Researcher: The target is a two-component transcriptional regulator of the winged helix family, from the Microgenomates group, and the chain used may be only one of its domains. The binder is a nanobody. Both chains are numbered sequentially from their first residue.

Target sequence: MKRVLIVDDDSDLLKLYKQAFLNASFLVDDVSTIPSAEKLIASKKYDLILLDLLFPSTDTLSTIRFIRNKNTLNSETPILVLTNLETGEKTKKALEYGANECLFKVTQTPGAITKTALRLIGNNHSYTNH

Starting nanobody: QVQLQQSGGGLVQAGGSLRLSCAASGRISSSSFTGWFRQAPGKEREFVGGILWRDGRTTYADSVRGRFTISRDDAKATVYLQMNSLKPEDTAVYYCATVDLKRSSANLPVSGIWGQGTQVTVSS

In silico complex, binder last:
Amino acid sequence: MKRVLIVDDDSDLLKLYKQAFLNASFLVDDVSTIPSAEKLIASKKYDLILLDLLFPSTDTLSTIRFIRNKNTLNSETPILVLTNLETGEKTKKALEYGANECLFKVTQTPGAITKTALRLIGNNHSYTNH
Amino acid sequence: QVQLQQSGGGLVQAGGSLRLSCAASGRISSSSFTGWFRQAPGKEREFVGGILWRDGRTTYADSVRGRFTISRDDAKATVYLQMNSLKPEDTAVYYCATVDLKRSSANLPVSGIWGQGTQVTVSS
């Protein structure tokens, strides 16, 4: 089974995303804070990390760099970022720091997110050109 | 709570045009996002396009980009979907929905306020 980490501080959306991934036969870990996310990233191998960019008062971009710039279990794990139209500069930086794709959160059905996740996992070639 | 009233729609031949309207019953916050979704028989509801009220920025699904245009009238609190070069595969019930992006659970499919839907049928 594939394992996903979901990082989002919105408890209602977290429950819906979690159920969508469970229905797609994933093992799911979910956390609502960046420190908890970084603890799991350091200790467990994931097939995908779903990261909400929209945490208040927290530098989520540094989490992407943490995943990519350390010799960790997840240095090449696909990172799918959720963002909104009002954070375009953060979106660009997320991709520069190593996110694989960014989705506009406000329009995504839970099924659409799992479909994108499966595509990214299936397309996970060597991380050589980002 | 805001209510959305949709109008427009109907039957049109392929290559034709239609304009859908989505009027809000009250004030729409500048931090709101209003989007259009469609659902064909036996298919899942899919995003078509949307507009951010603060600056008028639009986004579109790939399947409609270049053919559909979204605009708004601030005074009437109304969003329009102009559909050009219509194809039979555009046949669906079209829904508008709005959400205030400042809300913690802002997500159109899950927590949006939805219009009643309008049928668009494109004949070959």

What does the site look like, and how does this nanobody sit on it?

Modeller: The structures and the verdicts on binding alike are computer predictions; nothing here has been measured. The site combines a greasy patch (target L13, L16, F104, V106) with acidic residues (target D10, D12, E86) and a polar loop around target T107 to T109. In the starting pose, the nanobody's F33 and L101 cover target V106, its R54 forms a salt bridge with target E86, and its S105 hydrogen-bonds to target D10 and D12. Its N107 to V110 run along target L13, L16 and the loop.

Researcher: Start with CDR1. F33 is a large aromatic; what does F33H do?

Modeller: The mutant is about as likely to bind as the parent, by the model, so the parent stays. F33 lies against target L85, F104, V106 and T107, while H33 keeps only L85 and V106. The pose shifts and CDR3 trades some contacts for others, which may be why the smaller, more polar ring costs so little.

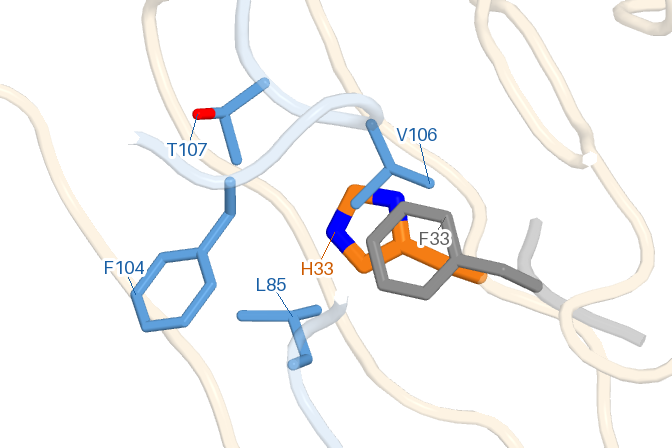
F33H in close-up, with the old side chain in gray, the new one in orange and the target's L85, F104, V106 and T107 in blue. In every panel, a dashed line is a polar contact in that particular model; the text follows the consensus of the predictions, so the two can differ.

Researcher: R57 is in CDR2. What if its charge goes, with R57I?

Modeller: By the model, this mutation leaves binding about equally likely, and the parent is kept. R57 hydrogen-bonds to the backbone of target L85 and rests on that residue; I57 has no lasting contact. That contact probably contributes little in this pose.

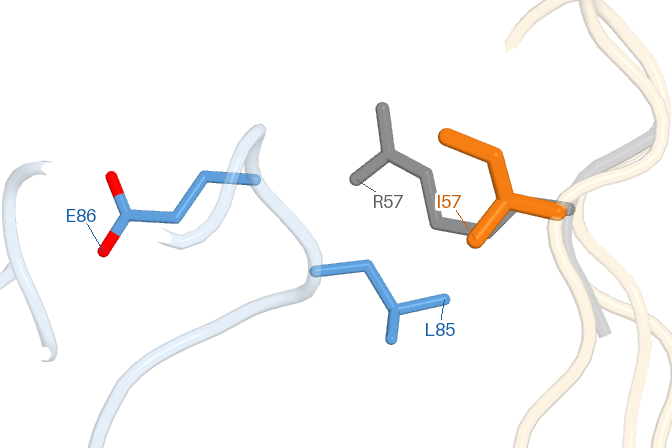
R57I in close-up, with the target's L85 and E86.

Researcher: Now a double mutant, L52Y in CDR2 with S104Y in CDR3. Both bring in a bulky aromatic.

Modeller: It is less likely to bind, by the model, and is not carried forward. In the parent, L52 sits against target E86 and S104 only grazes target D10. Neither tyrosine is placed reliably, so the contacts give no clear reason, and the two mutations can't be separated.

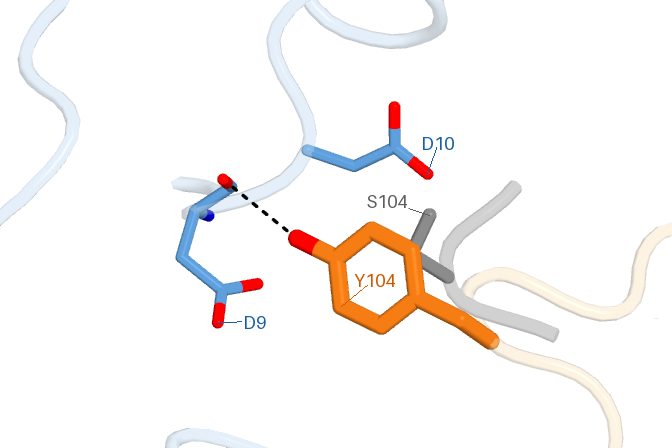
S104Y in close-up, from the double mutant, with the target's D9 and D10.

Researcher: P109 is near the end of CDR3. How does P109E fare, swapping a rigid residue for an acidic one?

Modeller: This mutant is more likely to bind, by the model, and becomes the parent. P109 touches target T107 and T109; E109 touches T109 and P110. Nearby, the binder's F37 gains target T109 and its L108 gains target V106. A polar side chain plausibly suits this loop better, though E109's charge has no clear partner.

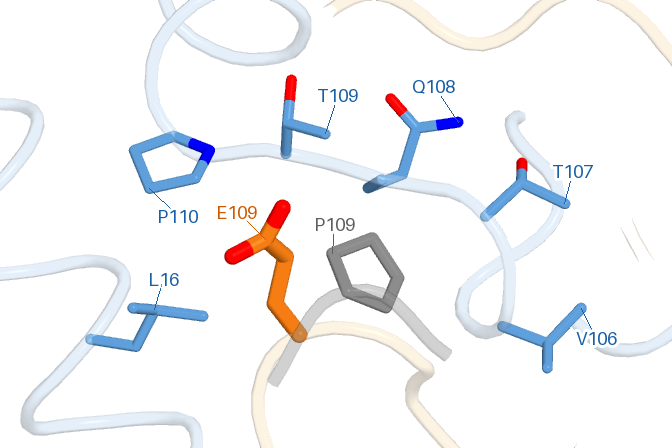
P109E in close-up, with the target's L16, V106, T107, Q108, T109 and P110.

Researcher: Does the side chain at 109 matter, then? Try E109G.

Modeller: The model makes this mutant far less likely to bind, so E109 stays. G109 loses the contacts with target T109 and P110, and F37's new touch on target T107 doesn't make up for them. Glycine has no side chain to offer and may also loosen the loop.

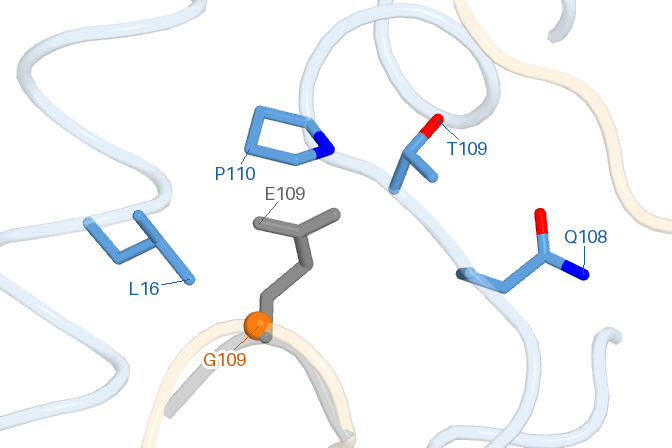
E109G in close-up, with the target's L16, Q108, T109 and P110.

Researcher: Next door is V110. Does V110I, one carbon larger, fill more space?

Modeller: It does, yet the mutant is only about as likely to bind as the parent, by the model, and V110 remains. V110 meets target L13, whereas I110 reaches D12, L13 and L16. Both are greasy side chains on a greasy patch, and the extra contact seems to add little.

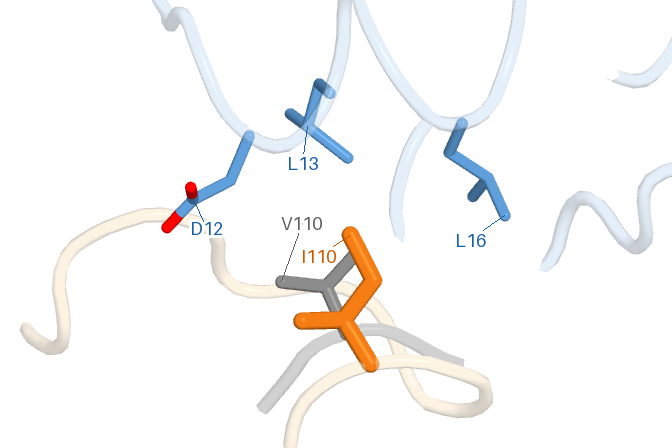
V110I in close-up, with the target's D12, L13 and L16.

Researcher: L108 is also in CDR3. What happens with L108D, a charge in place of a greasy side chain?

Modeller: Binding becomes far less likely, by the model, and the parent is unchanged. L108 rests on target V106 and also shares a backbone hydrogen bond with it; D108 can't be placed with confidence. A charged side chain is probably a poor match for a valine.

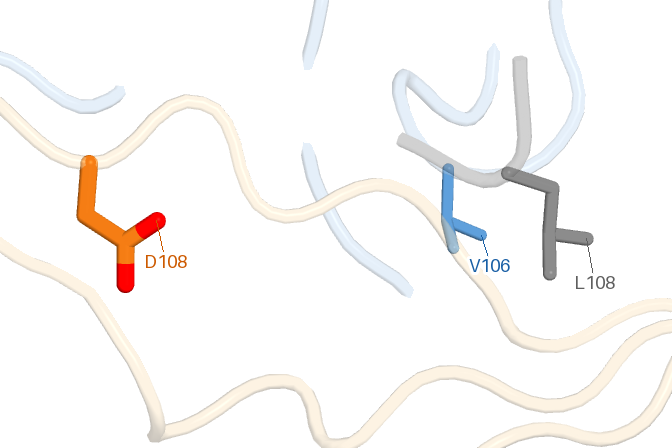
L108D laid onto the earlier design's pose, with the target's V106.

Researcher: Back to CDR2 with L52M, similar in size but more flexible.

Modeller: The L52M mutant is less likely to bind, by the model, so L52 stays. L52 only brushes target E86, and M52 only brushes target F104. The larger change is around it: the binder's R54 loses its salt bridge with target E86, and F37 loses target T109. Losing that charge pairing may be what hurts.

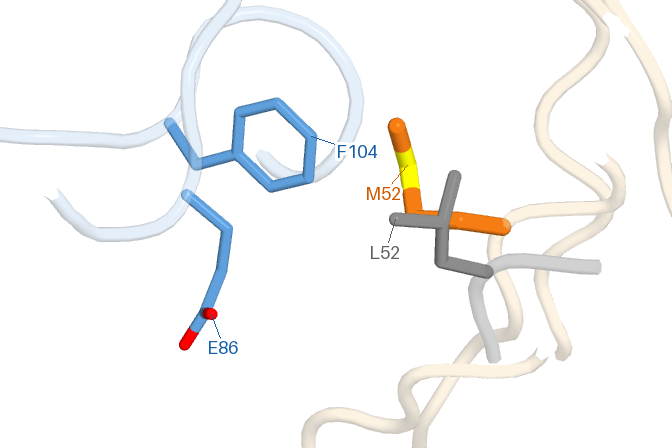
L52M in close-up, with the target's E86 and F104.

Researcher: Another CDR3 pair: S104K adds a positive charge and N107E a negative one.

Modeller: Together they make binding more likely, by the model, and both are carried forward. S104 merely grazes target D10, while K104 forms a salt bridge with target D9. N107 touches target L13 and hydrogen-bonds to the backbone of K105 and Q108; E107 gives up those bonds and lies along L13 and L16. The binder's E44 also pairs with target K115. Opposite charges are a likely help, but the gain can't be assigned to either mutation.

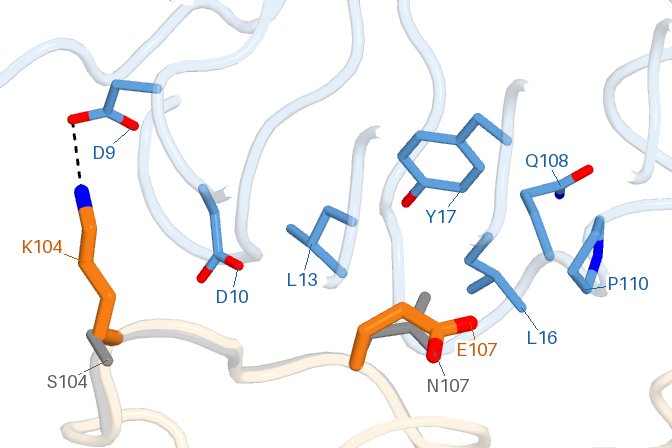
N107E and S104K in close-up, with the target's D9, D10, L13, L16, Y17, Q108 and P110.

Researcher: Would more positive charge help? K104R with S105K.

Modeller: This double mutant is less likely to bind, by the model, and the parent stands. R104 keeps the salt bridge with target D9 and adds P56. K105 lies against target D10 but lacks the hydrogen bond S105 makes there, and E107 loses target L16. The lost hydrogen bond may matter, though the pair leaves that open.

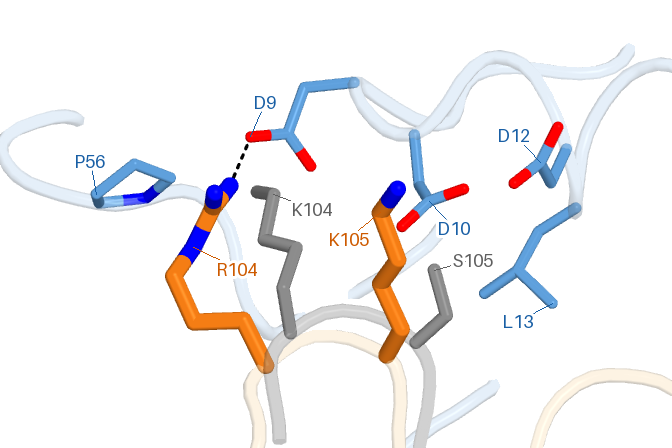
K104R and S105K in close-up, with the target's D9, D10, D12, L13 and P56.

Researcher: At 108, what about L108M, which stays greasy but is more flexible?

Modeller: The mutant is more likely to bind, by the model, and is the new parent. M108 holds the same place on target V106, while F33 regains target T107 and V99 gains V106. An uncharged, flexible side chain seems to suit this spot.

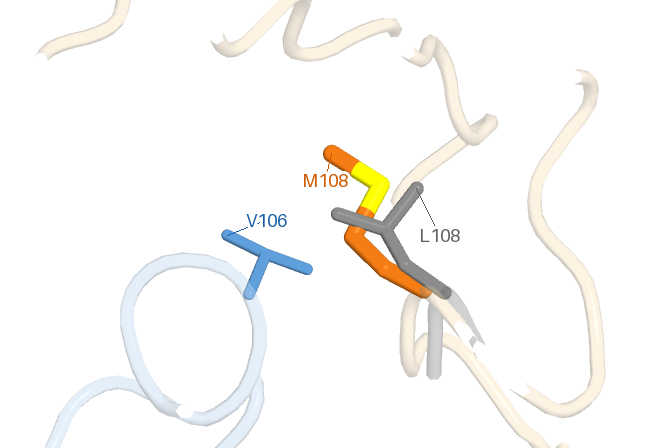
L108M in close-up, with the target's V106.

Researcher: S105 is small and polar. How does the greasy S105M do?

Modeller: Far less likely to bind, by the model; S105 is kept. S105 hydrogen-bonds to target D10, whereas M105 just lies against D10 and L13. The binder's F33 and L101 both lose target F104, and V99 loses V106. Methionine is probably a poor partner for an aspartate.

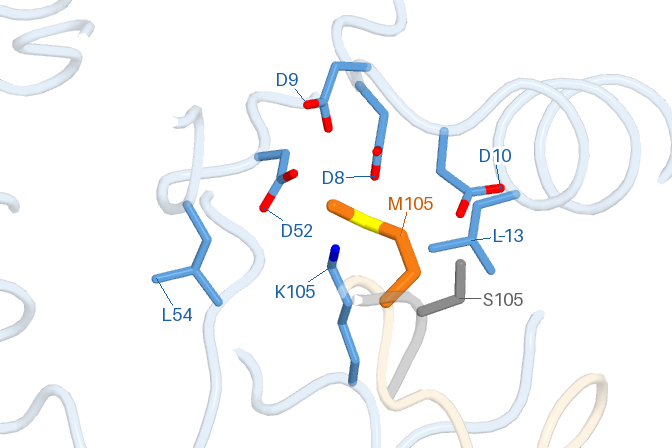
S105M in close-up, with the target's D8, D9, D10, L13, D52, L54 and K105.

Researcher: Two conservative changes in CDR3 together: L101I and E107D.

Modeller: The pair is less likely to bind, by the model, and neither is adopted. I101 keeps its backbone hydrogen bond to target N84 and its contact with V106 but loses F104. D107 keeps L13 but loses L16, as might be expected of a shorter acid. Which loss matters more is unknown.

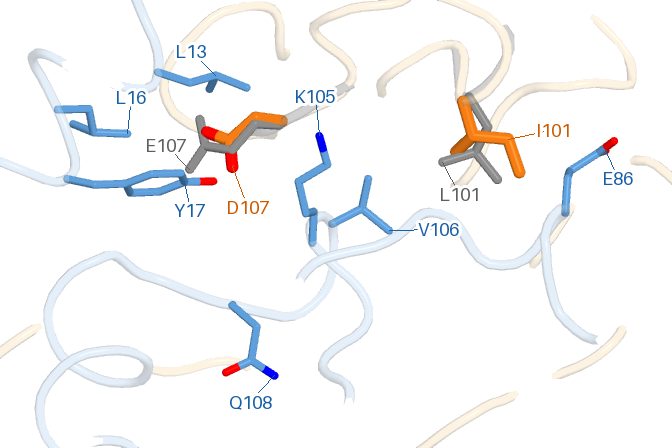
E107D and L101I in close-up, with the target's L13, L16, Y17, E86, K105, V106 and Q108.

Researcher: Does K104 need its charge? K104I removes it.

Modeller: The mutant is far less likely to bind, by the model, so K104 stays. In this parent's pose K104 only skims target D10, without a salt bridge, and I104 skims N84 and K105 instead. L101 also loses target F104, and V110 loses D12. A positive charge near the target's aspartates probably helps even without a firm contact.

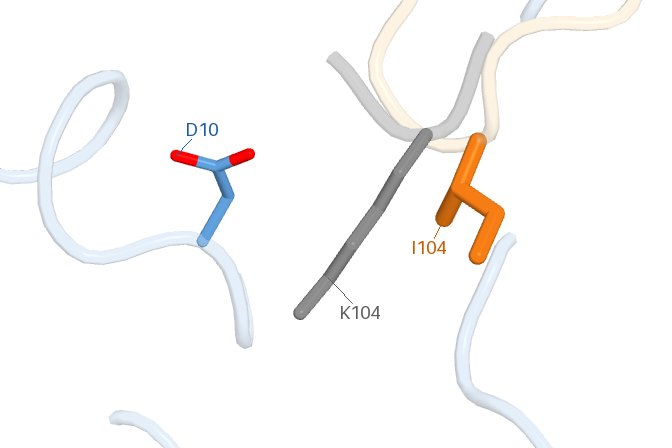
K104I in close-up, with the target's D10.

Researcher: And E107Y, a big aromatic where the acid sits?

Modeller: By the model, this one is far less likely to bind, and E107 remains. Yet Y107 touches more: target L13, L16, Y17, K105 and Q108, with a hydrogen bond to Q108's backbone. The only listed loss is L52 on target E86. The contacts don't explain the result; bulk or the missing negative charge may be to blame.

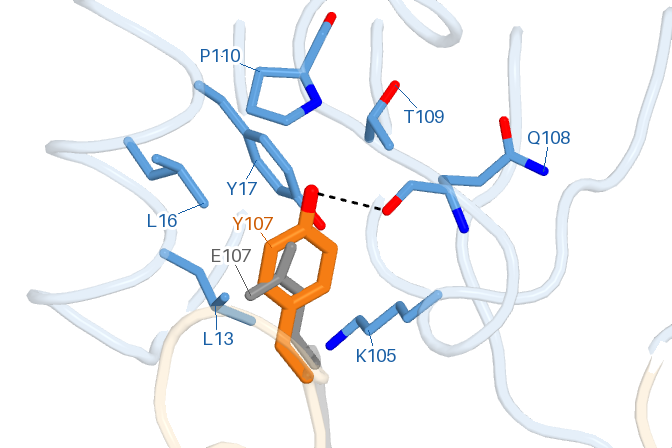
E107Y in close-up, with the target's L13, L16, Y17, K105, Q108, T109 and P110.

Researcher: Next, L52I in CDR2 with A106K in CDR3.

Modeller: Binding is far less likely with this pair, by the model, and the parent holds. I52 moves from target E86 to L85, and K106 lies against target N84. F33 loses target F104 and T107, and V99 loses V106. That shrunken greasy contact may explain the drop, but not which mutation causes it.

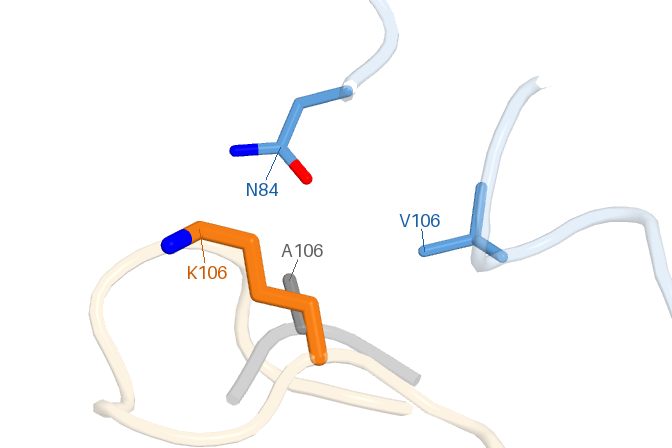
A106K in close-up, from the double mutant, with the target's N84 and V106.

Researcher: What if S105 loses its side chain altogether, with S105G?

Modeller: The mutant is less likely to bind, by the model, and S105 is retained. G105 only grazes target D10 and L13. Without a side chain it can't replace serine's hydrogen bond to D10, a likely reason for the fall.

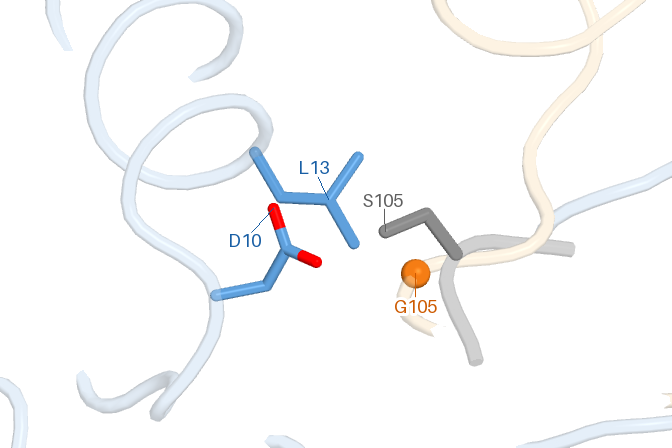
S105G in close-up, with the target's D10 and L13.

Researcher: And A106S, a small polar step?

Modeller: It is less likely to bind, by the model, so A106 stays. A106 lightly touches target N84, K105 and V106, while S106 gains a hydrogen bond to N84. The contacts don't explain why that fails to help.

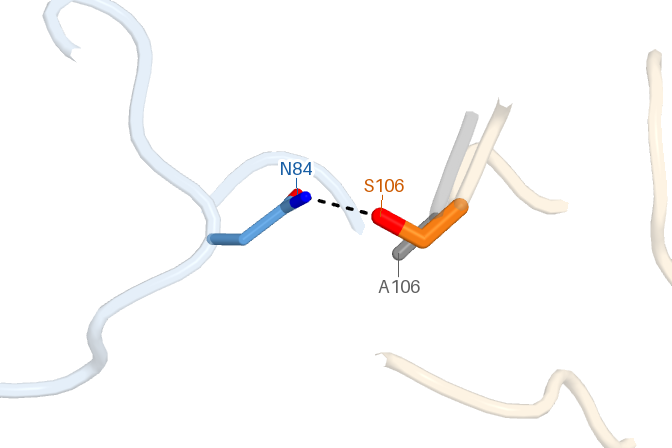
A106S in close-up, with the target's N84.

Researcher: Which design is best overall, then?

Modeller: The one carrying S104K, N107E, L108M and P109E, all in CDR3. It is far more likely to bind than the starting nanobody, by the model.

Final nanobody: QVQLQQSGGGLVQAGGSLRLSCAASGRISSSSFTGWFRQAPGKEREFVGGILWRDGRTTYADSVRGRFTISRDDAKATVYLQMNSLKPEDTAVYYCATVDLKRKSAEMEVSGIWGQGTQVTVSS

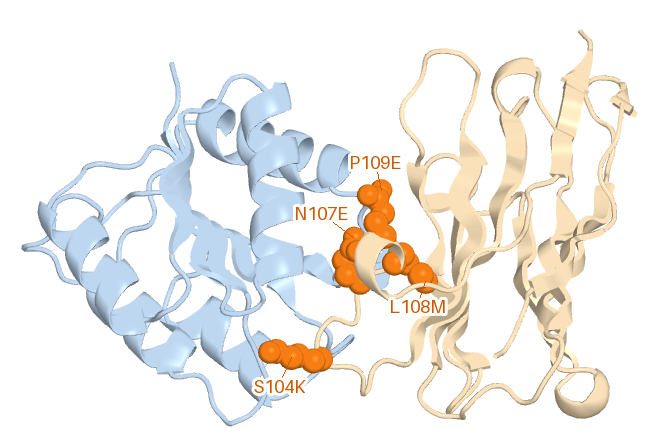
The whole final complex, with the target in pale blue, the binder in pale orange and the side chains that differ from the start as orange spheres.

Researcher: So what does this target want from a binder?

Modeller: The predictions favor a greasy centre with polar and charged residues around it. At the centre, the binder's F33, V99, L101 and M108 cover target V106. Position 108 wants a flexible, uncharged side chain: methionine is favored over leucine, and aspartate is strongly disfavored. Position 110 accepts valine or isoleucine against target L13, and position 33 tolerates histidine, at least in the starting design.

Near the target's aspartates, the predictions favor a small hydrogen-bonding serine at 105, since glycine and methionine both do worse. They favor lysine at 104: isoleucine does much worse, while arginine was tried only alongside S105K. Glutamate is favored at 109 over proline or glycine. It also looks suitable at 107, where tyrosine does much worse, though its gain came with S104K and aspartate was tried only with L101I.

In CDR2, leucine at 52 is the safest choice: methionine does worse alone, and tyrosine and isoleucine do worse in pairs. At 106, alanine is favored over serine, and lysine is doubtful. The main things to avoid are a charge facing target V106, a greasy side chain facing the aspartates, and the assumption that more contacts mean better binding: E107Y and A106S both gain contacts and are still predicted to do worse.